An arginine on a strand of the target, a (+)-neomenthol dehydrogenase-like protein, places a positive charge amid the largely nonpolar side chains of this site. The binder set against it is a 76-residue minibinder. Every structure and binding outcome described here is predicted by computation rather than measured.

Target sequence: MAEASTILTAQRYAVVTGANKGVGFEICRLLYMKGVTVILTSRDEKKGLEAVCRLKEELSQQGSASLAGVGEVLFHQLEVTDSASIGSLVEFIESQYGKLDILVNNAGISGIVMDGNAFRRAVERAGGWVSLLTIYPLL

Starting binder: MSKEDFEFPTFSYSKGNDFTLEDVEVYEEGDSTTVVVEVRASDGVLAEELLDLHEEVVELAEEYGATRVFFNVVVD

Modelled complex:
């Protein structure tokens, strides 16, 4: 066997923002089909929960070629402009998985993406993901 | 390692969409090396293109010694 990626063969976790419909929803669907555990987020809790239910129902009918069921899809509320909301999401990820592999920061209809610095600060406060922001050695 | 050292392709895909490398950051703690890669994509991006790019980014980062890769995609 040639060199295999250890990162790509481990369980991968993803967050998708603005994901209750549109491009974000379709990205969630493909990630889940590939066996990634996907946290579908949106501002609207009801629409987000409906989107997760719809996705699970659609993919429970998939054939054996799908990797759905290897991972999970779940909802977490997120207001991308609210640092407390970002913090809640990060604390959830840390407590449940201890890492995050993929963030799809999808503006959607609002045109607003999450501030990367707010996300990084939330990760540091949670003490997770090997303290990503504390080990950059060149400055 | 800097953005300039992290050579990965910025391609036009079949629908005229491009990915643009925005940032690369490297974090070391113990024997773990985490590479954080930020890319920008248009809202016309196909999900398969995103996953293909993620695999390319992970493979390149692992050549630089990364043990973890955080892939941040801004879609706007």
């Amino acid at each position: 066997m040639a060199e295999a990626s250890t990162i790509l063969t481990a369980q991968r976790y993803a967050v998708v923002t603005g994901a209750n419909k549109g491009v974000g929803f379709e990205i969630c669907r493909l990630l889940y089909m590939k066996g990634v555990t996907v946290i579908l987020t949106s501002r609207d809790e009801k629409k987000g929960l409906e989107a997760v239910c719809r996705l699970k129902e659609e993919l429970s009918q998939q054939g054996s070629a799908s990797l759905a069921g290897v991972g999970e899809v779940l909802f977490h509320q997120l207001e991308v402009t609210d640092s407390a909301s970002i913090g809640s999401l990060v604390e959830f990820i840390e407590s449940q998985y201890g890492k995050l592999d993929i963030l799809v920061n999808n503006a959607g209809i609002s045109g607003i993406v999450m501030d990367g610095n707010a996300f990084r600060r939330a990760v540091e406060r949670a003490g997770g993901w090997v303290s990503l922001l504390t080990i950059y050695p060149l400055l | 390692m800097s953005k300039e050292d992290f050579e990965f392709p910025t391609f036009s895909y079949s629908k005229g969409n491009d990915f643009t490398l925005e940032d690369v950051e490297v974090y070391e703690e113990g024997d773990s090396t985490t590479v954080v890669v930020e890319v920008r994509a248009s809202d016309g991006v196909l999900a398969e293109e995103l996953l293909d790019l993620h695999e390319e980014v992970v493979e390149l980062a692992e050549e630089y010694g990364a043990t973890r890769v955080f892939f941040n995609v801004v879609v706007d």

At the start, the binder's third strand pairs backbone to backbone with target Asp101, Leu103, Asn105 and Ala107. Its second helix lies across target Leu30, Leu31 and Lys34, meets the arginine, Arg12, and reaches target Ile7 and Leu8. Each candidate makes changes to the parent, the best binder so far, and is compared with it.

## Candidate 1

R68N+F70L+F71L is predicted to be advantageous. All three changes lie on the third strand. Leu70 keeps the phenylalanine's contacts with target Leu100, Asp101 and Phe119 and trades Leu103 for Ile102. Leu71 retains its backbone pairing but leaves target Ile102, while Asn68 only grazes the target. Smaller side chains may let the strand settle better, though the whole binder shifts and no single change can be credited. This becomes the parent.

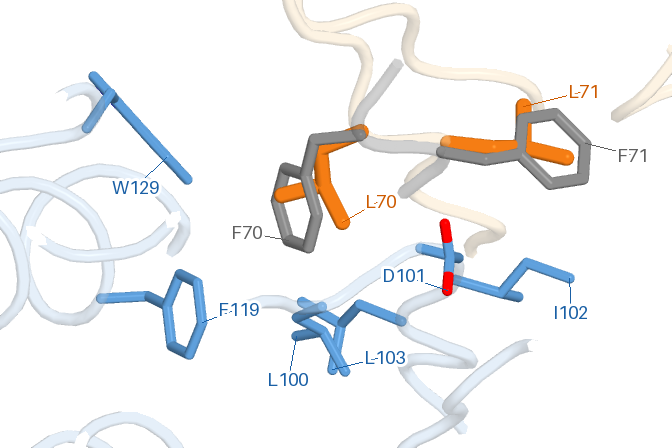
F70L+F71L near target Leu100 to Leu103 and Phe119, with old side chains gray, new ones orange and target residues blue. Each close-up shows one of several predicted models, with close polar atoms joined by dashes; the description keeps to bonds found in a majority of the models.

## Candidate 2

The prediction for E48D+E55D+N72S is advantageous. On the second helix, Asp48 forms a salt bridge with target Lys34, which Glu48 only brushed. Asp55 keeps the bridge to target Arg12 but leaves Leu8, and on the third strand Ser72 loosens contact with target Leu103. Shorter acids may hold their charges in better positions, outweighing the lost packing. All three changes carry forward.

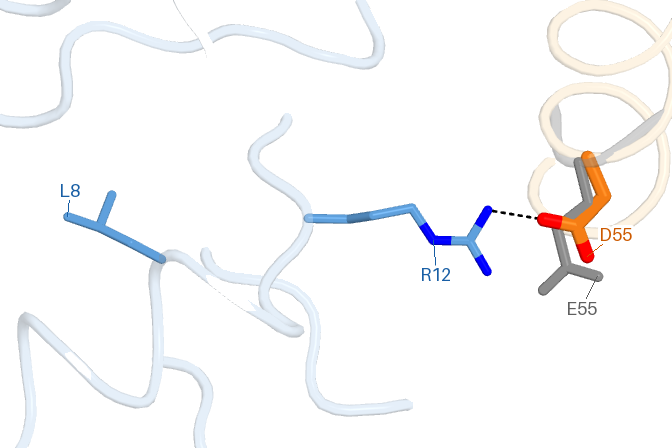
E55D beside target Leu8 and Arg12.

## Candidate 3

L51F+L71N+S72G is predicted to be severely damaging. The binder cannot be placed reliably, so only the parent offers clues. Its Leu51 nestles among target Arg12, Leu31, Lys34 and Val36, where a ring may fit poorly. Asparagine and glycine are also poor strand formers and could unsettle the backbone pairing. The parent stays.

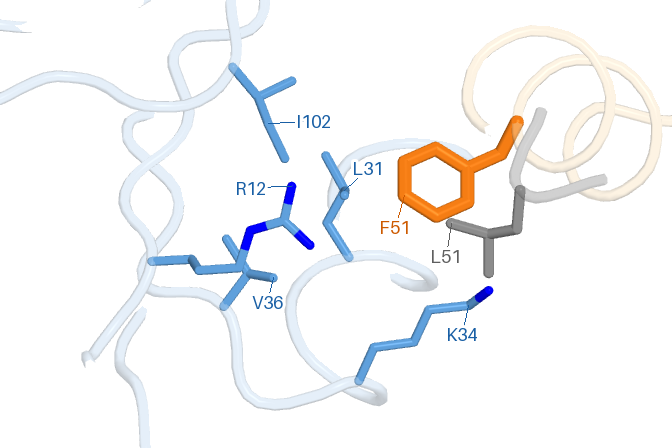
L51F among target Arg12, Leu31, Lys34 and Val36.

## Candidate 4

N68E+S72E+V74R is predicted to be tolerated, with essentially no net effect. On the third strand, Glu72 rests against target Leu103 and forms a salt bridge with Arg120. Glu68 gives up the asparagine's contact with target Leu133, and Arg74 stays as peripheral as the valine. The new charge pairing may only repay the cost of shedding water. These changes are not kept.

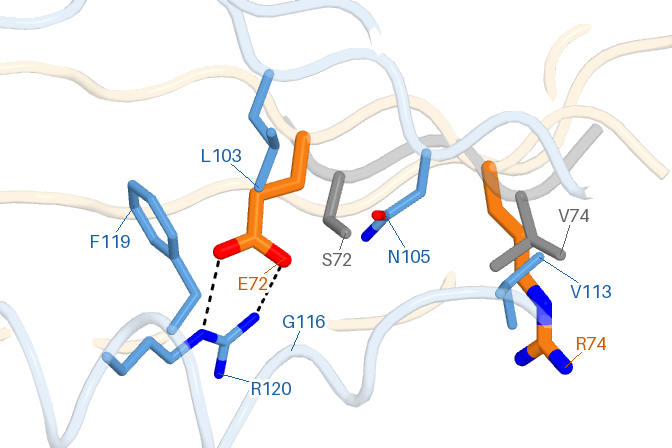
S72E+V74R near target Leu103, Asn105, Val113 and Arg120.

## Candidate 5

Y27L+D48E+H54P comes out as strongly damaging in the prediction, with no dependable bound arrangement. In the parent, His54 hydrogen-bonds to target Arg12 and lies against Asp101 and Ile102. Proline cannot replace that bond and tends to break helices, making it a likely culprit. However, Tyr27's contacts with target Arg120 and Trp129 and the Asp48 salt bridge are also at stake.

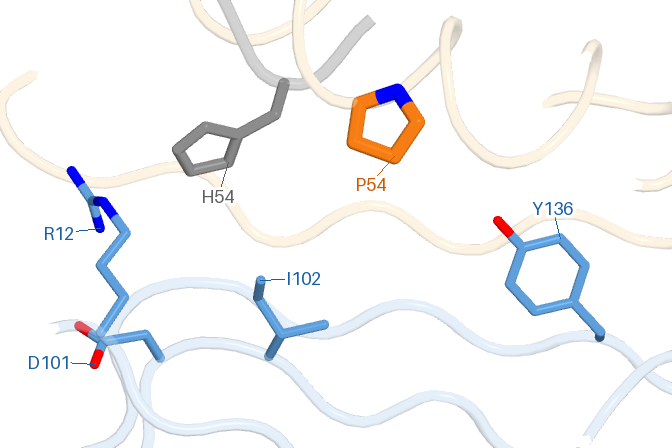
H54P beside target Arg12, Asp101 and Ile102.

## Candidate 6

D43V+D48W+L51Y is predicted to be damaging. Trp48 cannot form the salt bridge to target Lys34 and finds little packing in return. Tyr51 hydrogen-bonds to target Arg12 but loses Leu31, and Val43, in a binder loop, draws back from target Val23. Aromatic bulk on this helix seems a poor exchange for a charge pair and a fitted leucine.

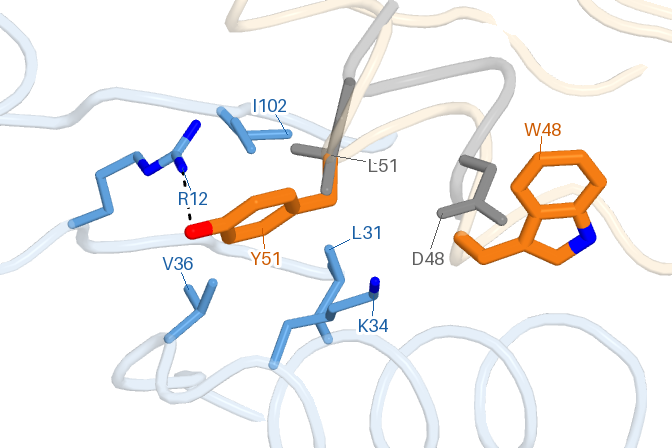
L51Y+D48W near target Arg12, Leu31, Lys34 and Val36.

## Candidate 7

For E25M+D55L+N68S, the predicted effect is severely damaging. No trustworthy complex emerges. Leucine at binder position 55 removes the charge that pairs with target Arg12, a plausible cause. The parent's Asn68 also contacts target Leu133, and its Glu25 skims target Arg120, so the other changes may share the blame.

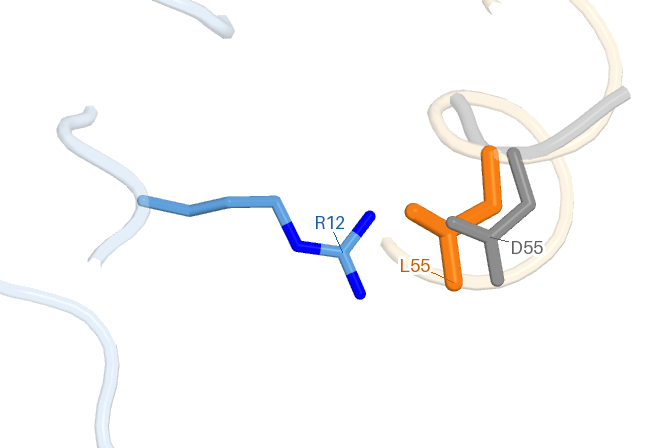
D55L beside target Arg12, with the variant laid onto the parent's pose.

## Candidate 8

V36I+L71N+V73I is predicted to be highly damaging. Yet Ile36, on the second strand, still meets target Trp129, and Asn71 and Ile73 keep their backbone bonds to the target strand. Only the packing of binder Leu51 against target Arg12 disappears, so the contacts do not explain so large a drop. A polar residue at 71 may disturb the binder's own fold.

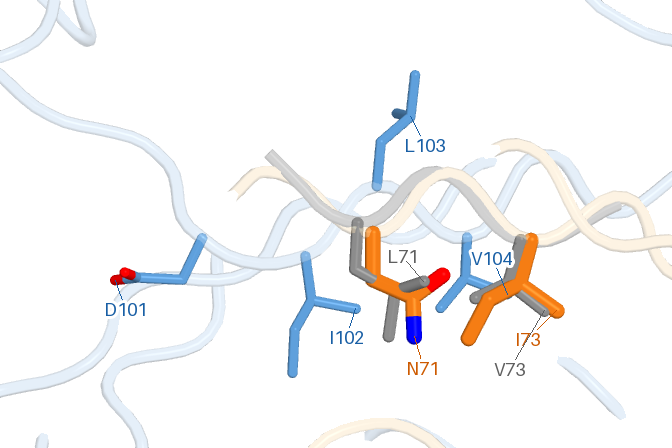
V73I+L71N along target Asp101 to Val104.

## Candidate 9

Modelling finds E29A+L70I+L71F strongly damaging. On the first strand, Glu29 had lain against target Gly128 to Val130 and hydrogen-bonded to the backbone there, and alanine loses all of this. Ile70 keeps target Trp129 but leaves Leu100, Asp101 and Ile102. Phe71 regains target Ile102, apparently too little to compensate.

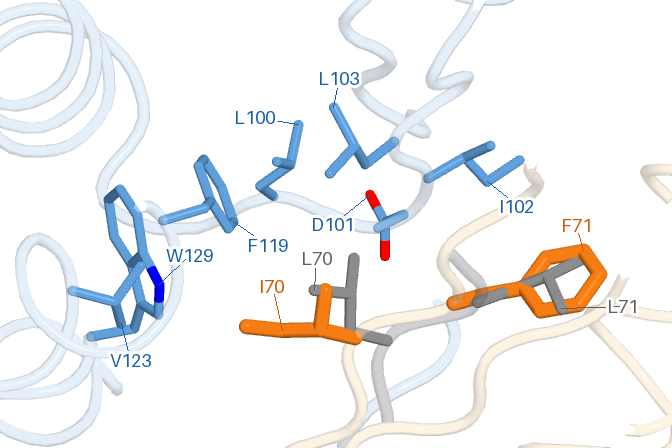
L70I+L71F near target Leu100 to Leu103 and Trp129.

## Candidate 10

E29D+L70V+S72F is predicted to be damaging. Asp29 keeps the charge but loses its hold on target Gly128 to Val130, suggesting that reach matters. Val70 retains target Leu100 and Trp129 but drops Asp101 and Ile102, while Phe72 gains packing against target Leu103. Valine, like isoleucine, branches next to the backbone and may fill the space at 70 less well than leucine.

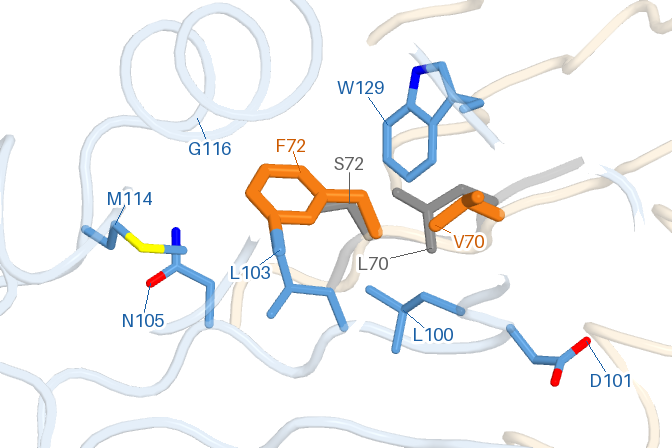
L70V+S72F near target Leu100, Asp101, Leu103 and Trp129.

## Candidate 11

The computed effect of E29L+S32I+L51F is damaging. Leu29 has no side-chain oxygens to bond with the backbone of target Trp129 and Val130, and neither it nor Ile32 on the second strand makes lasting contact. Phe51, like the earlier tyrosine, holds target Arg12, Lys34 and Val36 but misses Leu31. Losses in either region could account for the result.

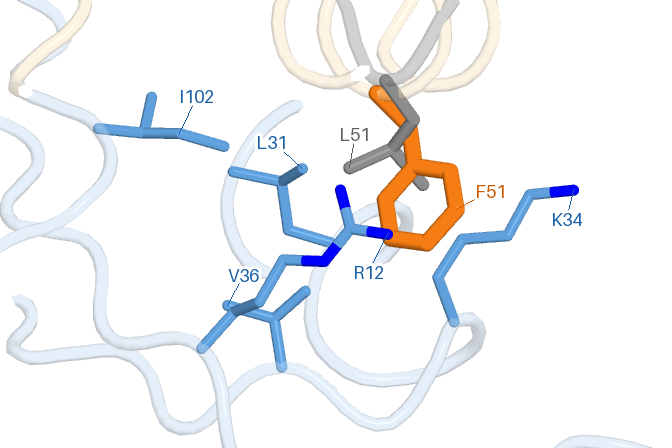
L51F with target Arg12, Leu31, Lys34 and Val36.

## Candidate 12

S32F+D48N+L51F is predicted to be severely damaging. Asn48 is about the size of aspartate but neutral, and the bridge to target Lys34 vanishes. The binder shifts, leaving Phe51 against target Leu31 and Lys34 but away from Arg12 and Val36, and Phe32 finds no steady partner. Altering neighbouring turns together may dislodge the helix.

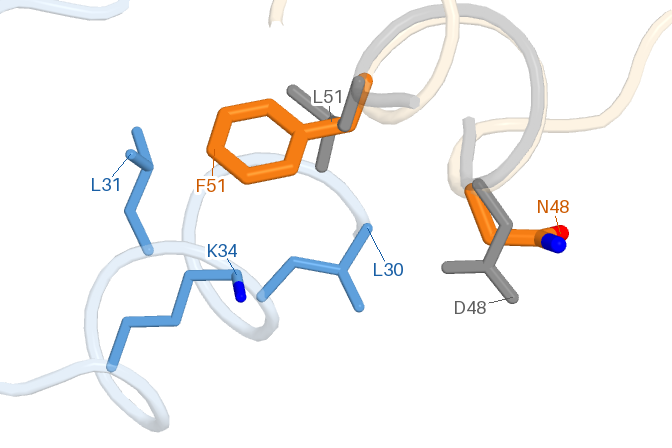
L51F+D48N near target Leu30, Leu31 and Lys34, with the parent laid onto the new pose.

## Candidate 13

L50G+H54R+D55N is heavily damaging by prediction, and the binder's placement becomes uncertain. In the parent, His54 and Asp55 both engage target Arg12. Adding a positive charge while removing the negative one probably turns attraction into repulsion. Gly50 may also weaken the helix, and it removes a side chain that lightly touched target Ile27 and Ile102.

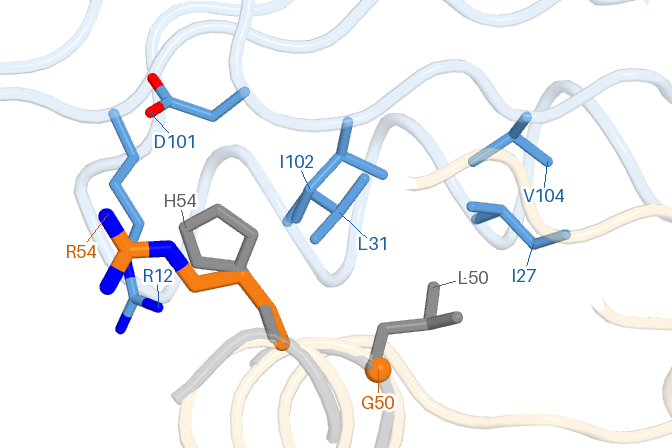
H54R+L50G near target Arg12, Ile27, Asp101 and Ile102, with the variant laid onto the parent's pose.

## Candidate 14

Y27E+L70K+S72I is predicted to be damaging. Without the tyrosine ring, binder position 27 loses target Arg120 and Trp129. Lys70 only skims target Leu100 and Asp101, as might be expected of a charge in a mostly nonpolar spot. The binder shifts, and new packing, including Ile72 against target Leu103, seems not to cover these losses.

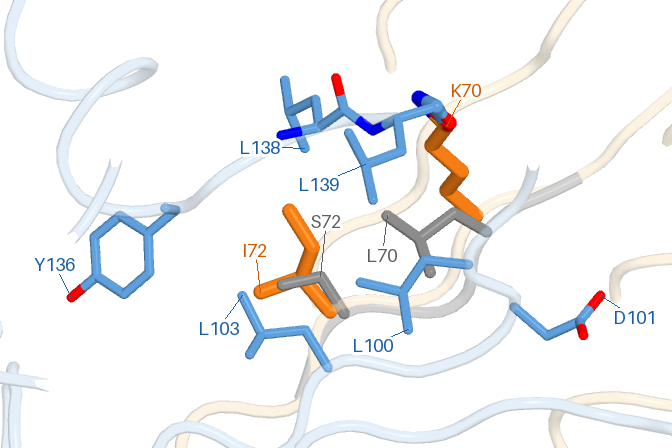
L70K+S72I near target Leu100, Asp101 and Leu103, with the parent laid onto the new pose.

## Candidate 15

With E29I+D43E+V74E, the predicted result is damaging. Ile29 finds packing against target Val130, Ser131 and Thr134 but cannot make the glutamate's hydrogen bonds. Glu43 loosens contact with target Val23, while Glu74 sits closer to target Val113. The lost bonds, or a charge pressed against a nonpolar side chain, may be responsible.

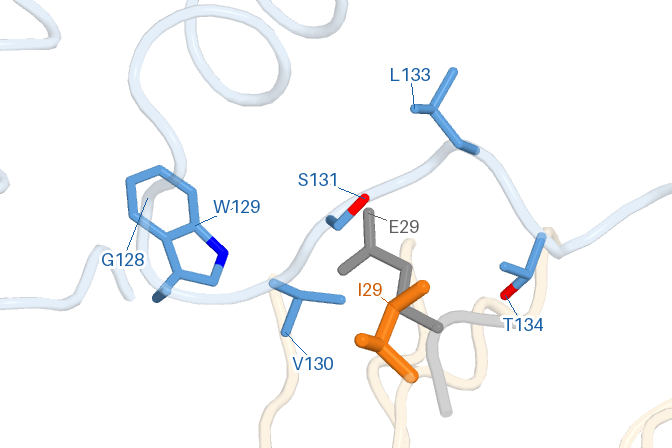
E29I beside target Trp129, Val130, Ser131 and Thr134.

## Candidate 16

L50I+L60E+V75I is predicted to be advantageous. Ile50 on the second helix sits firmly against target Ile27 and Ile102, which leucine only grazed. Ile75 keeps target Asn105 and Asn106 and adds a backbone bond to Ala107, lengthening the strand pairing. Glu60 makes no lasting target contact. Binder Val58 and Val69 regain target Ile7, although Leu51 loses target Arg12 and Val36. Snugger packing and longer pairing plausibly share the credit, and this becomes the parent.

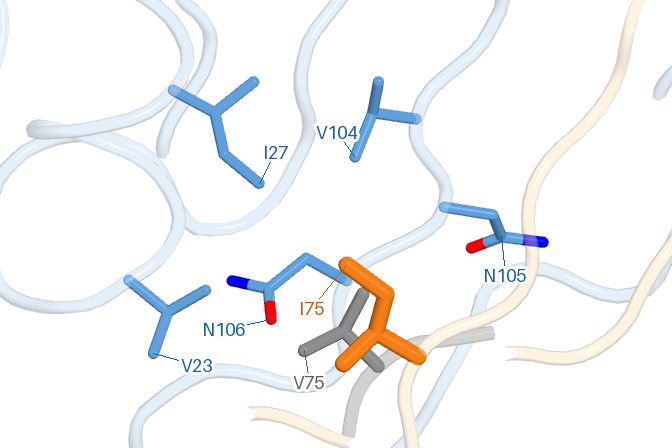
V75I near target Val23, Ile27 and Val104 to Asn106.

## Candidate 17

M1Y+D48E+T67I is modelled as damaging. Glu48 loses the salt bridge to target Lys34, mirroring candidate 2 and again suggesting that the shorter acid fits better. The binder loop residues Tyr1 and Ile67 make no stable contact, whereas Thr67 brushed target Ile7. The helix also loosens, as Val58 leaves target Ile7 and Leu8 and Glu62 loses its bond to target Ser5.

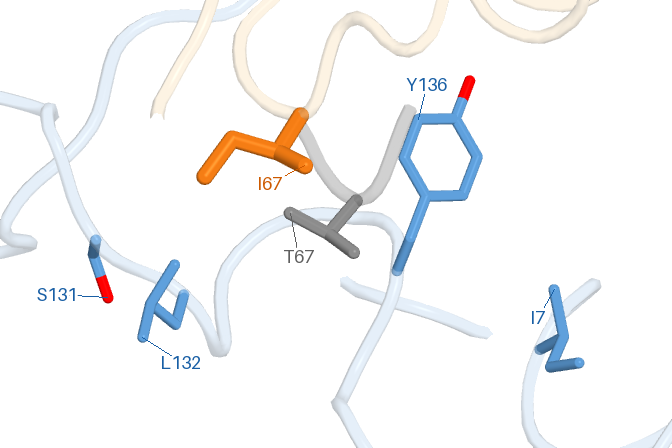
T67I with target Ile7, Ser131, Leu132 and Tyr136.

## Candidate 18

L51Q+D55W+I75L is predicted to be severely damaging. There is no reliable complex to inspect. Gln51 puts a polar group where leucine met target Leu31 and Lys34, and Trp55 removes the salt bridge to target Arg12. Leu75 favors a strand less than isoleucine does, so any of the three could contribute.

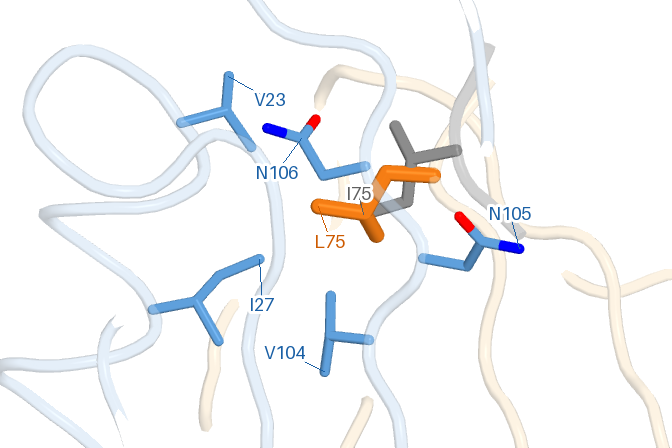
I75L near target Val23, Ile27 and Val104 to Asn106, with the variant laid onto the parent's pose.

## Candidate 19

The prediction for E25A+D55E+V74S is damaging. Glu55 still touches target Leu8 but, despite its charge, no longer bridges to Arg12. Glutamate made that bridge in an earlier parent, so length alone is unlikely to explain this. Ala25 loses target Leu132, Ser74 loses target Val113, and Ile75 gives up its bond to target Ala107. Several losses probably add up, and the parent stays.

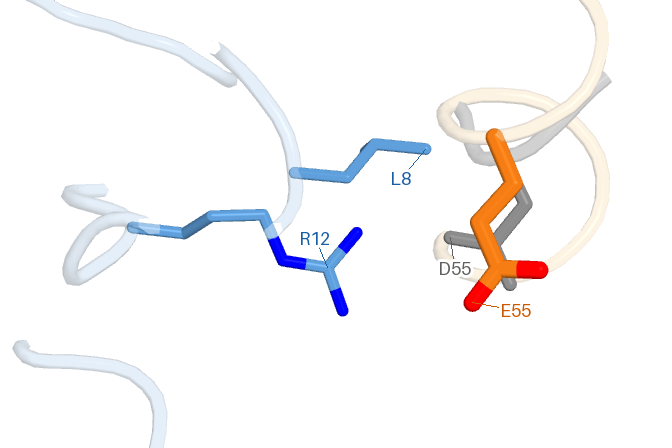
D55E beside target Leu8 and Arg12.

## What the target wants

The best design is candidate 16, predicted to be far better than the start. It carries E48D+L50I+E55D+L60E+R68N+F70L+F71L+N72S+V75I.

Final binder: MSKEDFEFPTFSYSKGNDFTLEDVEVYEEGDSTTVVVEVRASDGVLADEILDLHDEVVEEAEEYGATNVLLSVVID

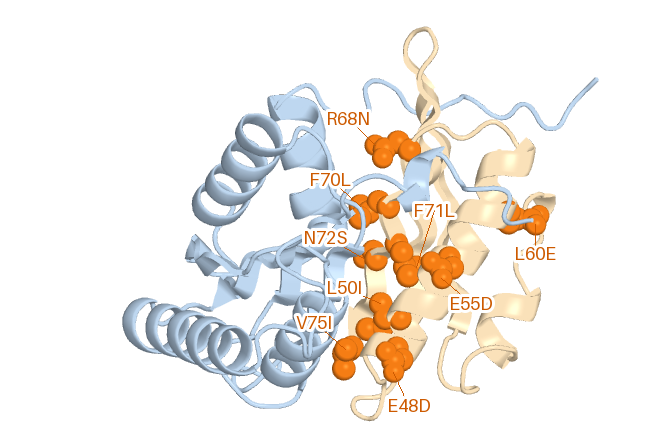
The final complex, with the target pale blue, the binder pale orange and side chains that differ from the start as orange spheres.

Because changes always came in groups, preferences at single positions are inferences. The predictions favor a binder strand whose positions 71, 73 and 75 pair with the target backbone from Asp101 to Ala107, here using leucine, valine and isoleucine. Beside them, Leu70 covers target Leu100, Ile102 and Trp129.

On the binder helix, they favor short acids at 48 and 55, facing target Lys34 and Arg12, with His54 also bonding to that arginine. Aliphatic Ile50, Leu51 and Val58 cover the nonpolar surface, and Glu62 bonds to target Ser5 to Ile7. On the first strand, they favor keeping the ring of Tyr27 and the long acid Glu29 against the target segment around Trp129.

The predictions argue against aromatic rings at binder position 51, loss of charge at 48 or 55, proline or arginine at 54, charged or beta-branched side chains at 70, and asparagine at 71.